Q: What surface of the target, a bacterial DUF2171 domain-containing protein, does this 94-residue minibinder cover?
Target: MVDVSQIKEHAEVIGADGVHVGTVDHVDGDRIKLTKNDSPSTEDGQGAKHHYLPVGLVAAVEGDTVRLSATAQNAQDLFEEDE
Starting binder: SFEFIIPFDSPAELLEHLANIARILEKRKRNVITLTFVPRSPAARLVRDWIYREIKADPALDKTLIENPDGTVTVTIRDKDAFIRFAEEIIAQN

In silico complex, binder last:
């Protein structure tokens, strides 16, 4: 049972393979909002968008680290974007 | 394919992961998934054995089962909708 209340602002999100995915901005309902720092800026001057991960992807919360059940690449393929 | 590595200490934790993965997959186009079941305690090894047997016994699942040397079990399921149905059924039974 993963306790989403243990997910701290600025926690590192890593994939099941230990590879960095992003950094937690905050938990937004059943989704984890990631900071823009891990998103590329657009070349036309628009800021990067926040990406979201479903909290159901969380396998463990280990202090200041959130480990996903998906590899980092699969987690990126599962990103939801702020519309 | 999507790859998931699922650590667990109890049947409830394992089933929660399966439910969450099934929900994530409902809206995705990739049809092949790989699940590695990682028991985190000696008691959880019984749960690993149980889920392995349930998957092995289900004739509707098109699957490949691998028993890894480290004591984990990897399952590849080639029809995500069949996996979603399996997950819903096993959760309902428990």

A: A largely nonpolar patch formed by two short helices and neighboring strands and loops. The binder's first strand lies along the target's Ser69, Ala70 and Asn74. Its first helix crosses the target's Pro54, Gly56, Leu57 and Ala59, and the following loop reaches Asp77 and Leu78. All structures and binding effects here are computed, not measured. Each step is compared with the parent, the best design so far.

Q: Which way does predicted affinity move with binder mutations Ser1Gln and Phe4Tyr?

A: Sharply downward. Ser1 only grazes the target's Asn74, while Phe4, in the first strand, rests on the target's Leu57, Ser69 and Ala70. The variant has no reliable modelled placement. An added hydroxyl may suit that mostly nonpolar spot poorly, but either mutation could be responsible.

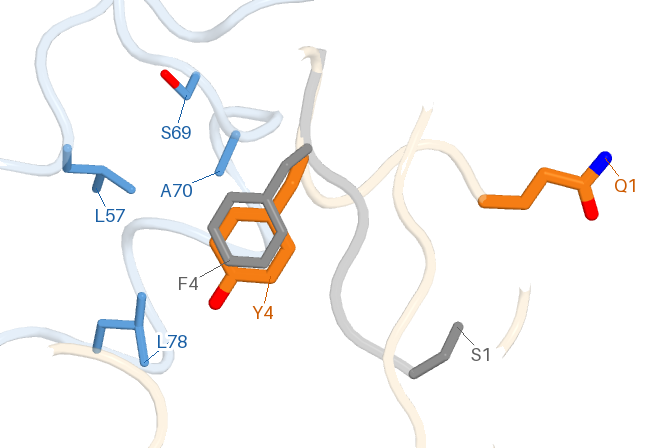
Phe4Tyr and Ser1Gln with target Leu57, Ser69, Ala70 and Leu78; old side chains are gray, new ones orange and target residues blue. Dashes in these pictures mark polar contacts in a single prediction; only those that persist from model to model count as bonds in the text.

Q: Evaluate the effect of Phe4Met with Arg28Met.

A: Predicted affinity decreases, and the binding geometry becomes uncertain. Besides removing the Phe4 ring, this replaces a loop arginine that lies against the target's Leu78 and hydrogen-bonds to its backbone. Methionine's side chain cannot donate that bond, though the two losses cannot be separated.

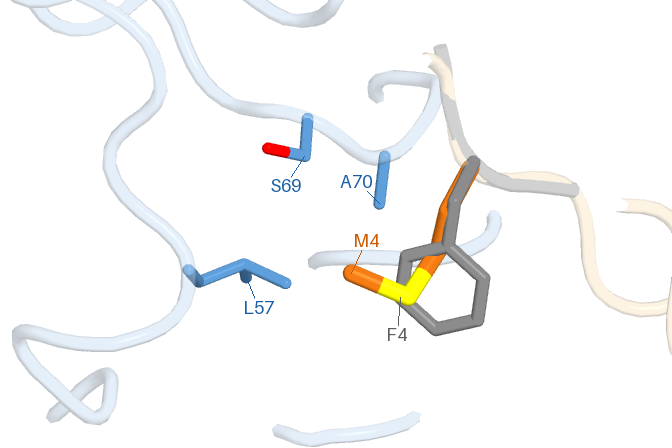
Phe4Met with target Leu57, Ser69 and Ala70.

Q: Would the Asn68Glu variant bind more weakly than the parent, or more strongly?

A: Probably neither; they are predicted to be roughly equal. This position in the binder's third strand has no lasting target contact with either side chain, so the new charge presumably has little to act on. The parent stays.

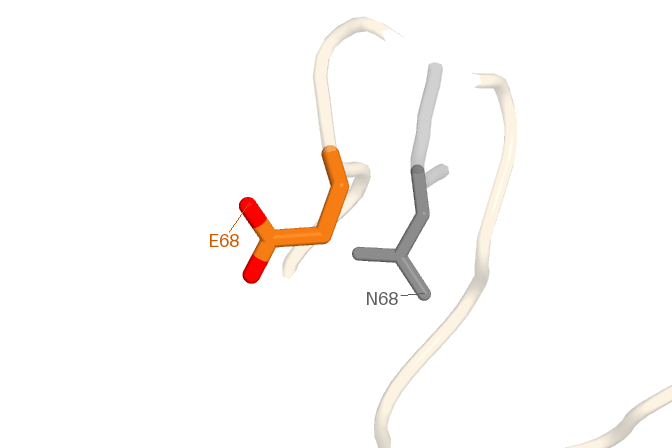
Asn68Glu, with no target residue near enough to draw.

Q: Indicate whether Glu16Gln with Asn20Ile raises, lowers or preserves binding.

A: It lowers predicted binding greatly, leaving no trustworthy model of the complex. In the parent's first helix, Glu16 brushes the target's Met1 and Val2, and Asn20 sits against the target's Gly56. Branched, nonpolar isoleucine may fit badly against glycine's exposed backbone, but it is not tested alone.

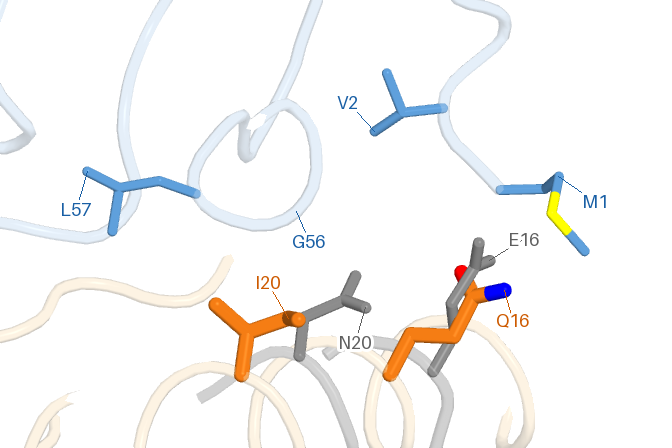
Asn20Ile and Glu16Gln with target Met1, Val2, Gly56 and Leu57.

Q: In which direction does Asn20Asp take the affinity?

A: Downward, by prediction. Aspartate still meets the target's Gly56, but the binder's His17 loses contact with the target's Ala59. Since the side chain keeps nearly the same shape, the result suggests that a negative charge is less suitable here than a neutral amide.

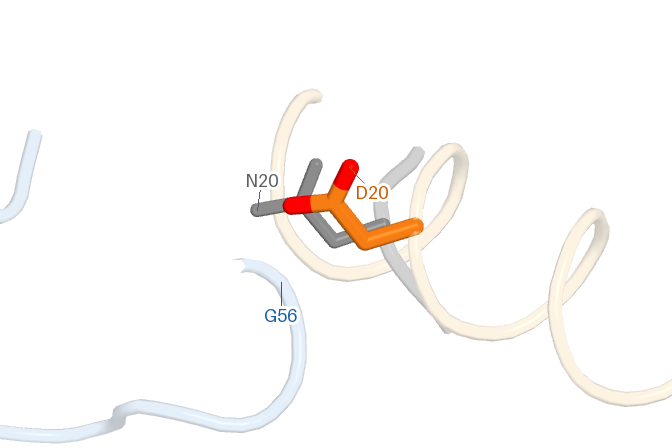
Asn20Asp with target Gly56.

Q: What is the effect of Phe4Leu?

A: Computed affinity decreases steeply. The parent's packing on the target's Leu57, Ser69 and Ala70 gives way to an uncertain placement. This mutation comes alone, so being hydrophobic is evidently not enough at position 4. The broad, flat ring probably fills the space as leucine cannot.

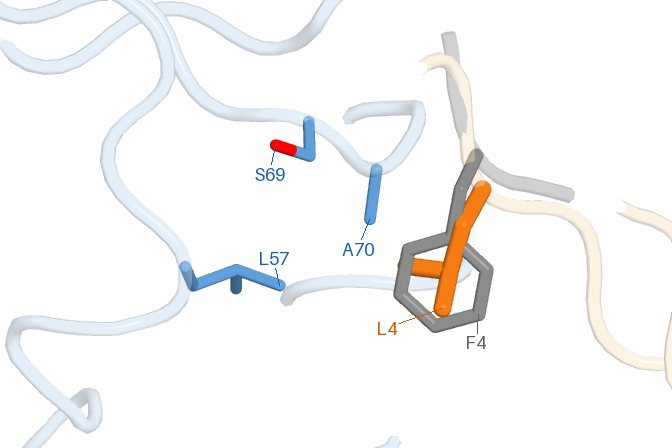
Phe4Leu with target Leu57, Ser69 and Ala70.

Q: Would Ile5Thr bind more weakly or more strongly?

A: More strongly, the prediction says, and it becomes the parent. In the first strand, Ile5 touches the target's Ala16 and makes a backbone-to-backbone hydrogen bond with the target's Ser69. Threonine keeps the bond and gives up the packing, so the contacts do not explain the gain. It may help that threonine retains the branching that suits strands while exposing less nonpolar surface.

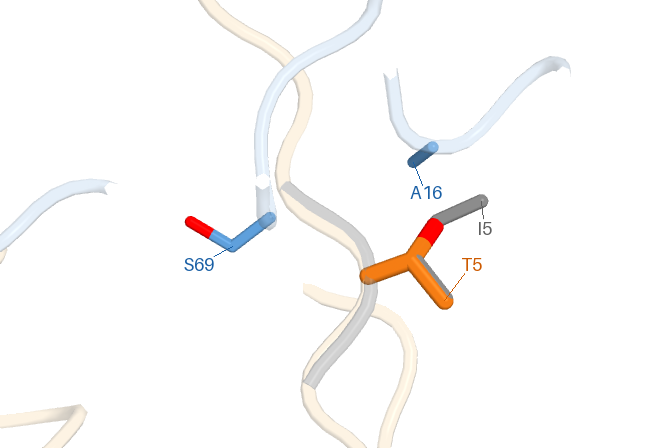
Ile5Thr with target Ala16 and Ser69.

Q: Does Asn20Gln raise, lower or preserve binding?

A: It lowers predicted binding. Glutamine still lies on the target's Gly56. Elsewhere, the binder's Arg28 gains a salt bridge to the target's Asp82, while its Glu13 leaves the target's Met1. The longer amide may nudge the helix, suggesting that length matters here as well as charge.

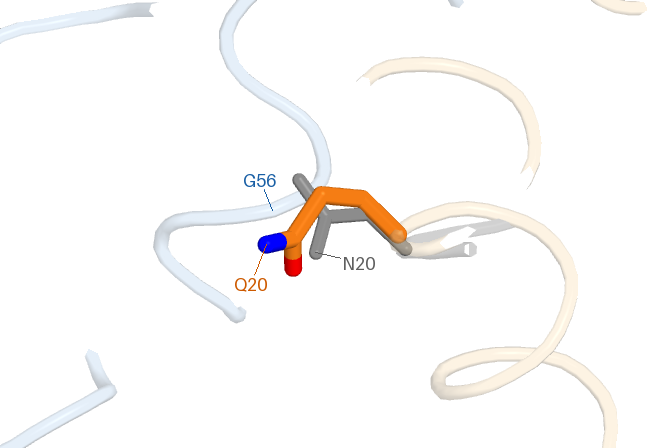
Asn20Gln with target Gly56.

Q: Where does affinity go with Phe2Leu and Glu3Ile?

A: Far downward, in the computation. At the start of the binder's first strand, Phe2 covers the target's Asn74 and Leu78, whereas leucine reaches only Asn74. Position 3 keeps its backbone hydrogen bond to Asn74. The lost nonpolar packing is a plausible cause, but exchanging a charged side chain for a greasy one could also contribute.

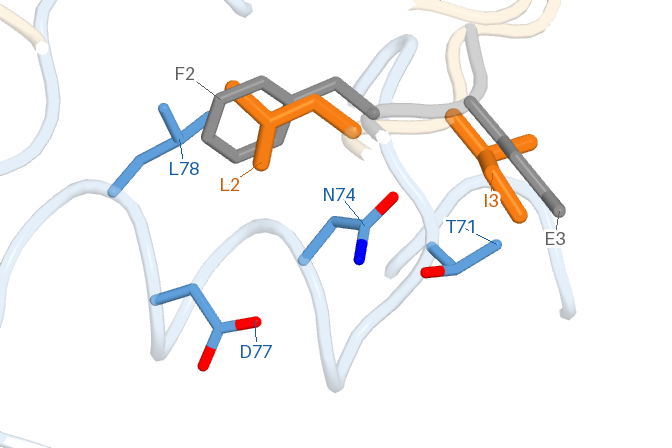
Glu3Ile and Phe2Leu with target Thr71, Asn74, Asp77 and Leu78.

Q: Evaluate Phe4Trp together with Ala12Ser.

A: Predicted affinity decreases greatly, and no dependable arrangement emerges. Ala12, in the first helix, hardly meets the target's Met1, which makes position 4 the likelier cause. Tryptophan may be too bulky for the space that phenylalanine occupies by the target's Leu57, Ser69 and Ala70.

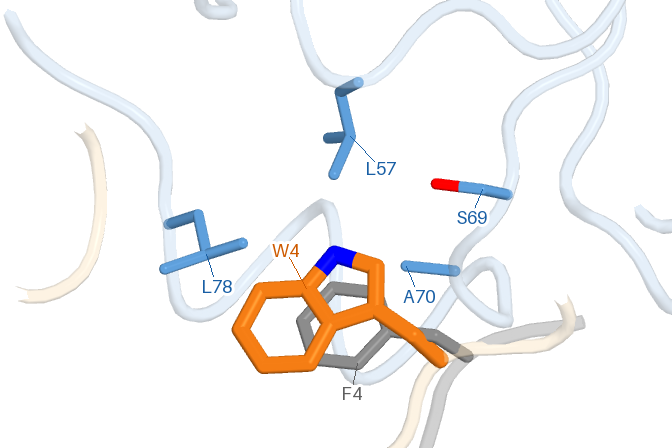
Phe4Trp with target Leu57, Ser69, Ala70 and Leu78.

Q: Would Glu16Asp be weaker than the parent, or stronger?

A: Most likely neither, as predicted binding is about equal. Glutamate skims the target's Met1, and aspartate settles against it more fully. A short charged group probably gains little from touching methionine. The mutation is not kept.

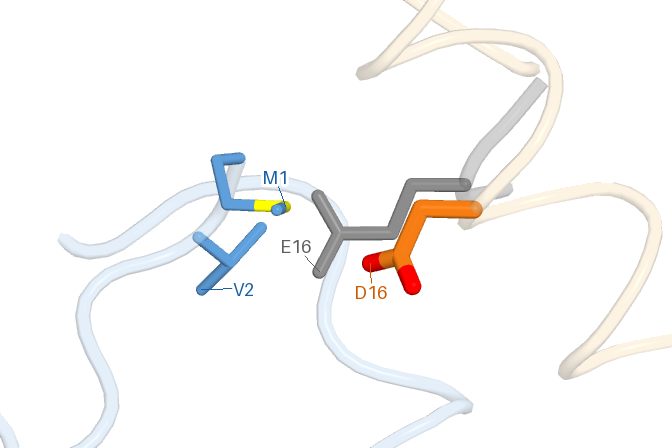
Glu16Asp with target Met1 and Val2.

Q: Indicate what Phe4Tyr with Ile24Ala does to binding.

A: It lowers predicted binding severely, with no reliable placement on the target. Ile24, in the first helix, nestles against the target's Pro54, Leu57 and Leu78, and alanine would probably leave a gap. Tyrosine also alters the ring beside that same Leu57, so neither mutation can be blamed alone.

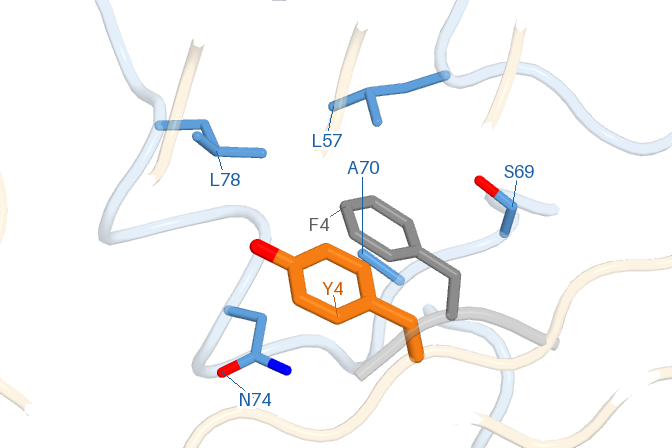
Phe4Tyr with target Leu57, Ser69, Ala70, Asn74 and Leu78.

Q: Which way does affinity move with Phe2Leu and Arg28Lys?

A: Downward, according to the prediction. This time leucine retains contact with the target's Asn74 and Leu78, though it offers less surface than phenylalanine. Lysine stays against Leu78 but loses arginine's hydrogen bond to its backbone. Either the smaller side chain or the missing bond could account for the decline.

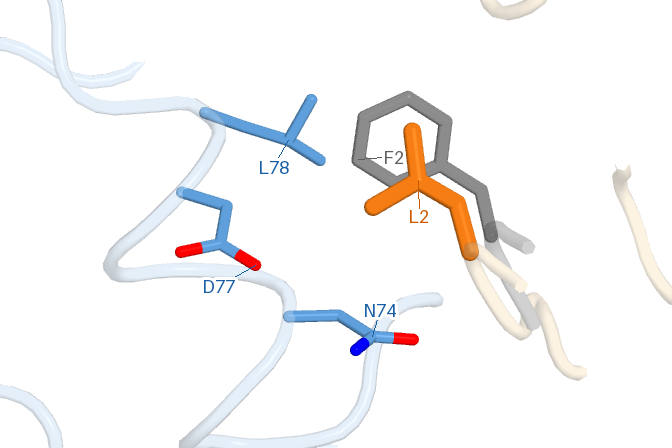
Phe2Leu with target Asn74, Asp77 and Leu78.

Q: How does Phe4Leu affect the current parent, which carries Thr5?

A: Computed affinity again decreases steeply. With the ring gone from the target's Leu57, Ser69 and Ala70, the complex cannot be modelled with confidence. The neighboring threonine does not compensate.

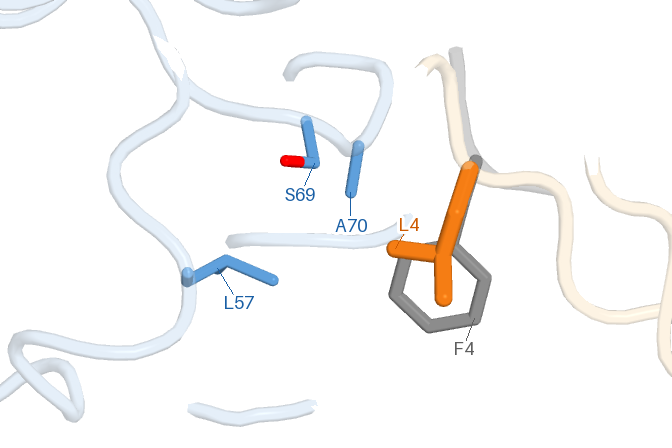
Phe4Leu with target Leu57, Ser69 and Ala70.

Q: Would Phe2Trp bind more weakly or more strongly?

A: More strongly, by prediction, and it becomes the parent. Tryptophan keeps the contacts with the target's Asn74 and Leu78 and extends to Asp77. The binder's Arg28 also gains a hydrogen bond to the Asp77 backbone. The larger ring seems to cover more of this target helix, consistent with both Leu2 variants faring worse.

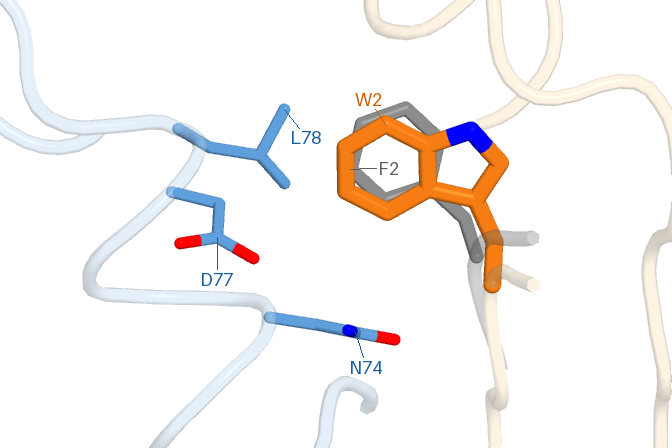
Phe2Trp with target Asn74, Asp77 and Leu78.

Q: Does Glu16Tyr with Gln93Ser raise, lower or preserve binding?

A: It raises predicted binding, and both mutations are carried forward. Where glutamate only brushes the target's Met1, tyrosine lies against Met1 and Val2, and the binder's Ser1 gains a backbone hydrogen bond to the target's Asn74. Position 93, in the third helix, has no steady target contact before or after. A ring meeting nonpolar side chains is the likelier explanation, though it is not isolated.

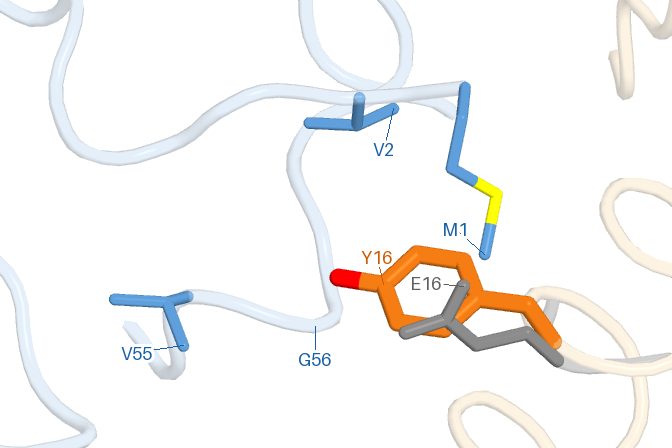
Glu16Tyr with target Met1, Val2, Val55 and Gly56.

Q: In which direction does affinity move with Asn20Tyr?

A: Sharply downward, as modelled. Tyrosine reaches the target's Pro54 as well as Gly56. The binder's Trp2 and Arg28 pick up the target's Glu81, and its Tyr16 picks up Gly56. However, Tyr16 leaves the target's Val2, and the binder's Ile24 leaves Pro54. The bulky ring appears to displace useful nonpolar packing, which the new contacts do not make up for.

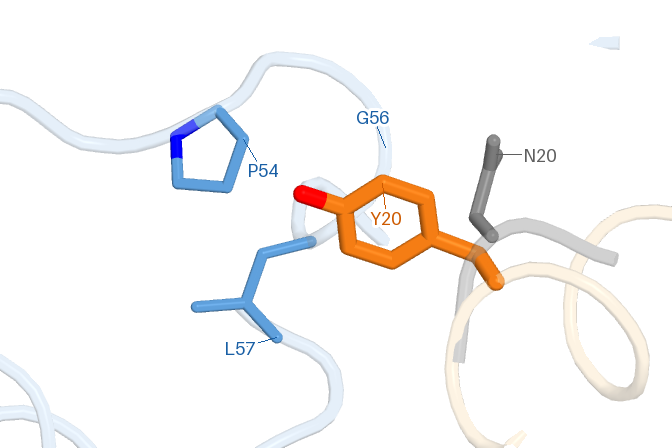
Asn20Tyr with target Pro54, Gly56 and Leu57.

Q: Which design is best overall?

A: The one carrying Phe2Trp, Ile5Thr, Glu16Tyr and Gln93Ser. It is predicted to bind far better than the starting design, with a confidently modelled interface.
Final binder: SWEFTIPFDSPAELLYHLANIARILEKRKRNVITLTFVPRSPAARLVRDWIYREIKADPALDKTLIENPDGTVTVTIRDKDAFIRFAEEIIASN

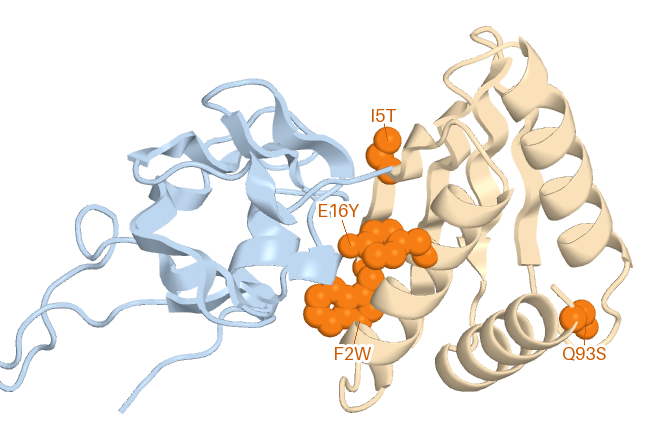
The final complex, with the target pale blue, the binder pale orange and side chains that differ from the start as orange spheres.

Q: What does this target want from a binder?

A: The predictions favor a first strand with aromatic side chains of the right size: tryptophan at position 2, over the target's Asn74, Asp77 and Leu78, and phenylalanine at position 4, over Leu57, Ser69 and Ala70. The strand's backbone hydrogen-bonds to the target's Asn74 and Ser69, and threonine is preferred to isoleucine at position 5.

In the first helix, they favor small, neutral Asn20 against the target's Gly56, and probably tyrosine at position 16 against the target's Met1 and Val2. The binder's Ile24 supplies nonpolar packing, and its Arg28 bonds to the target backbone, although both are only mutated alongside other positions. Untested here are the binder's Pro7, on the target's Ala59, its Glu13, on Met1, and its Arg30, in a salt bridge with Asp77.

The predictions argue against leucine at position 4 and against a charged, longer or bulkier residue at position 20. Every other variant that replaces Phe4 also fares worse, as do those that shrink position 2, though always with a second mutation present.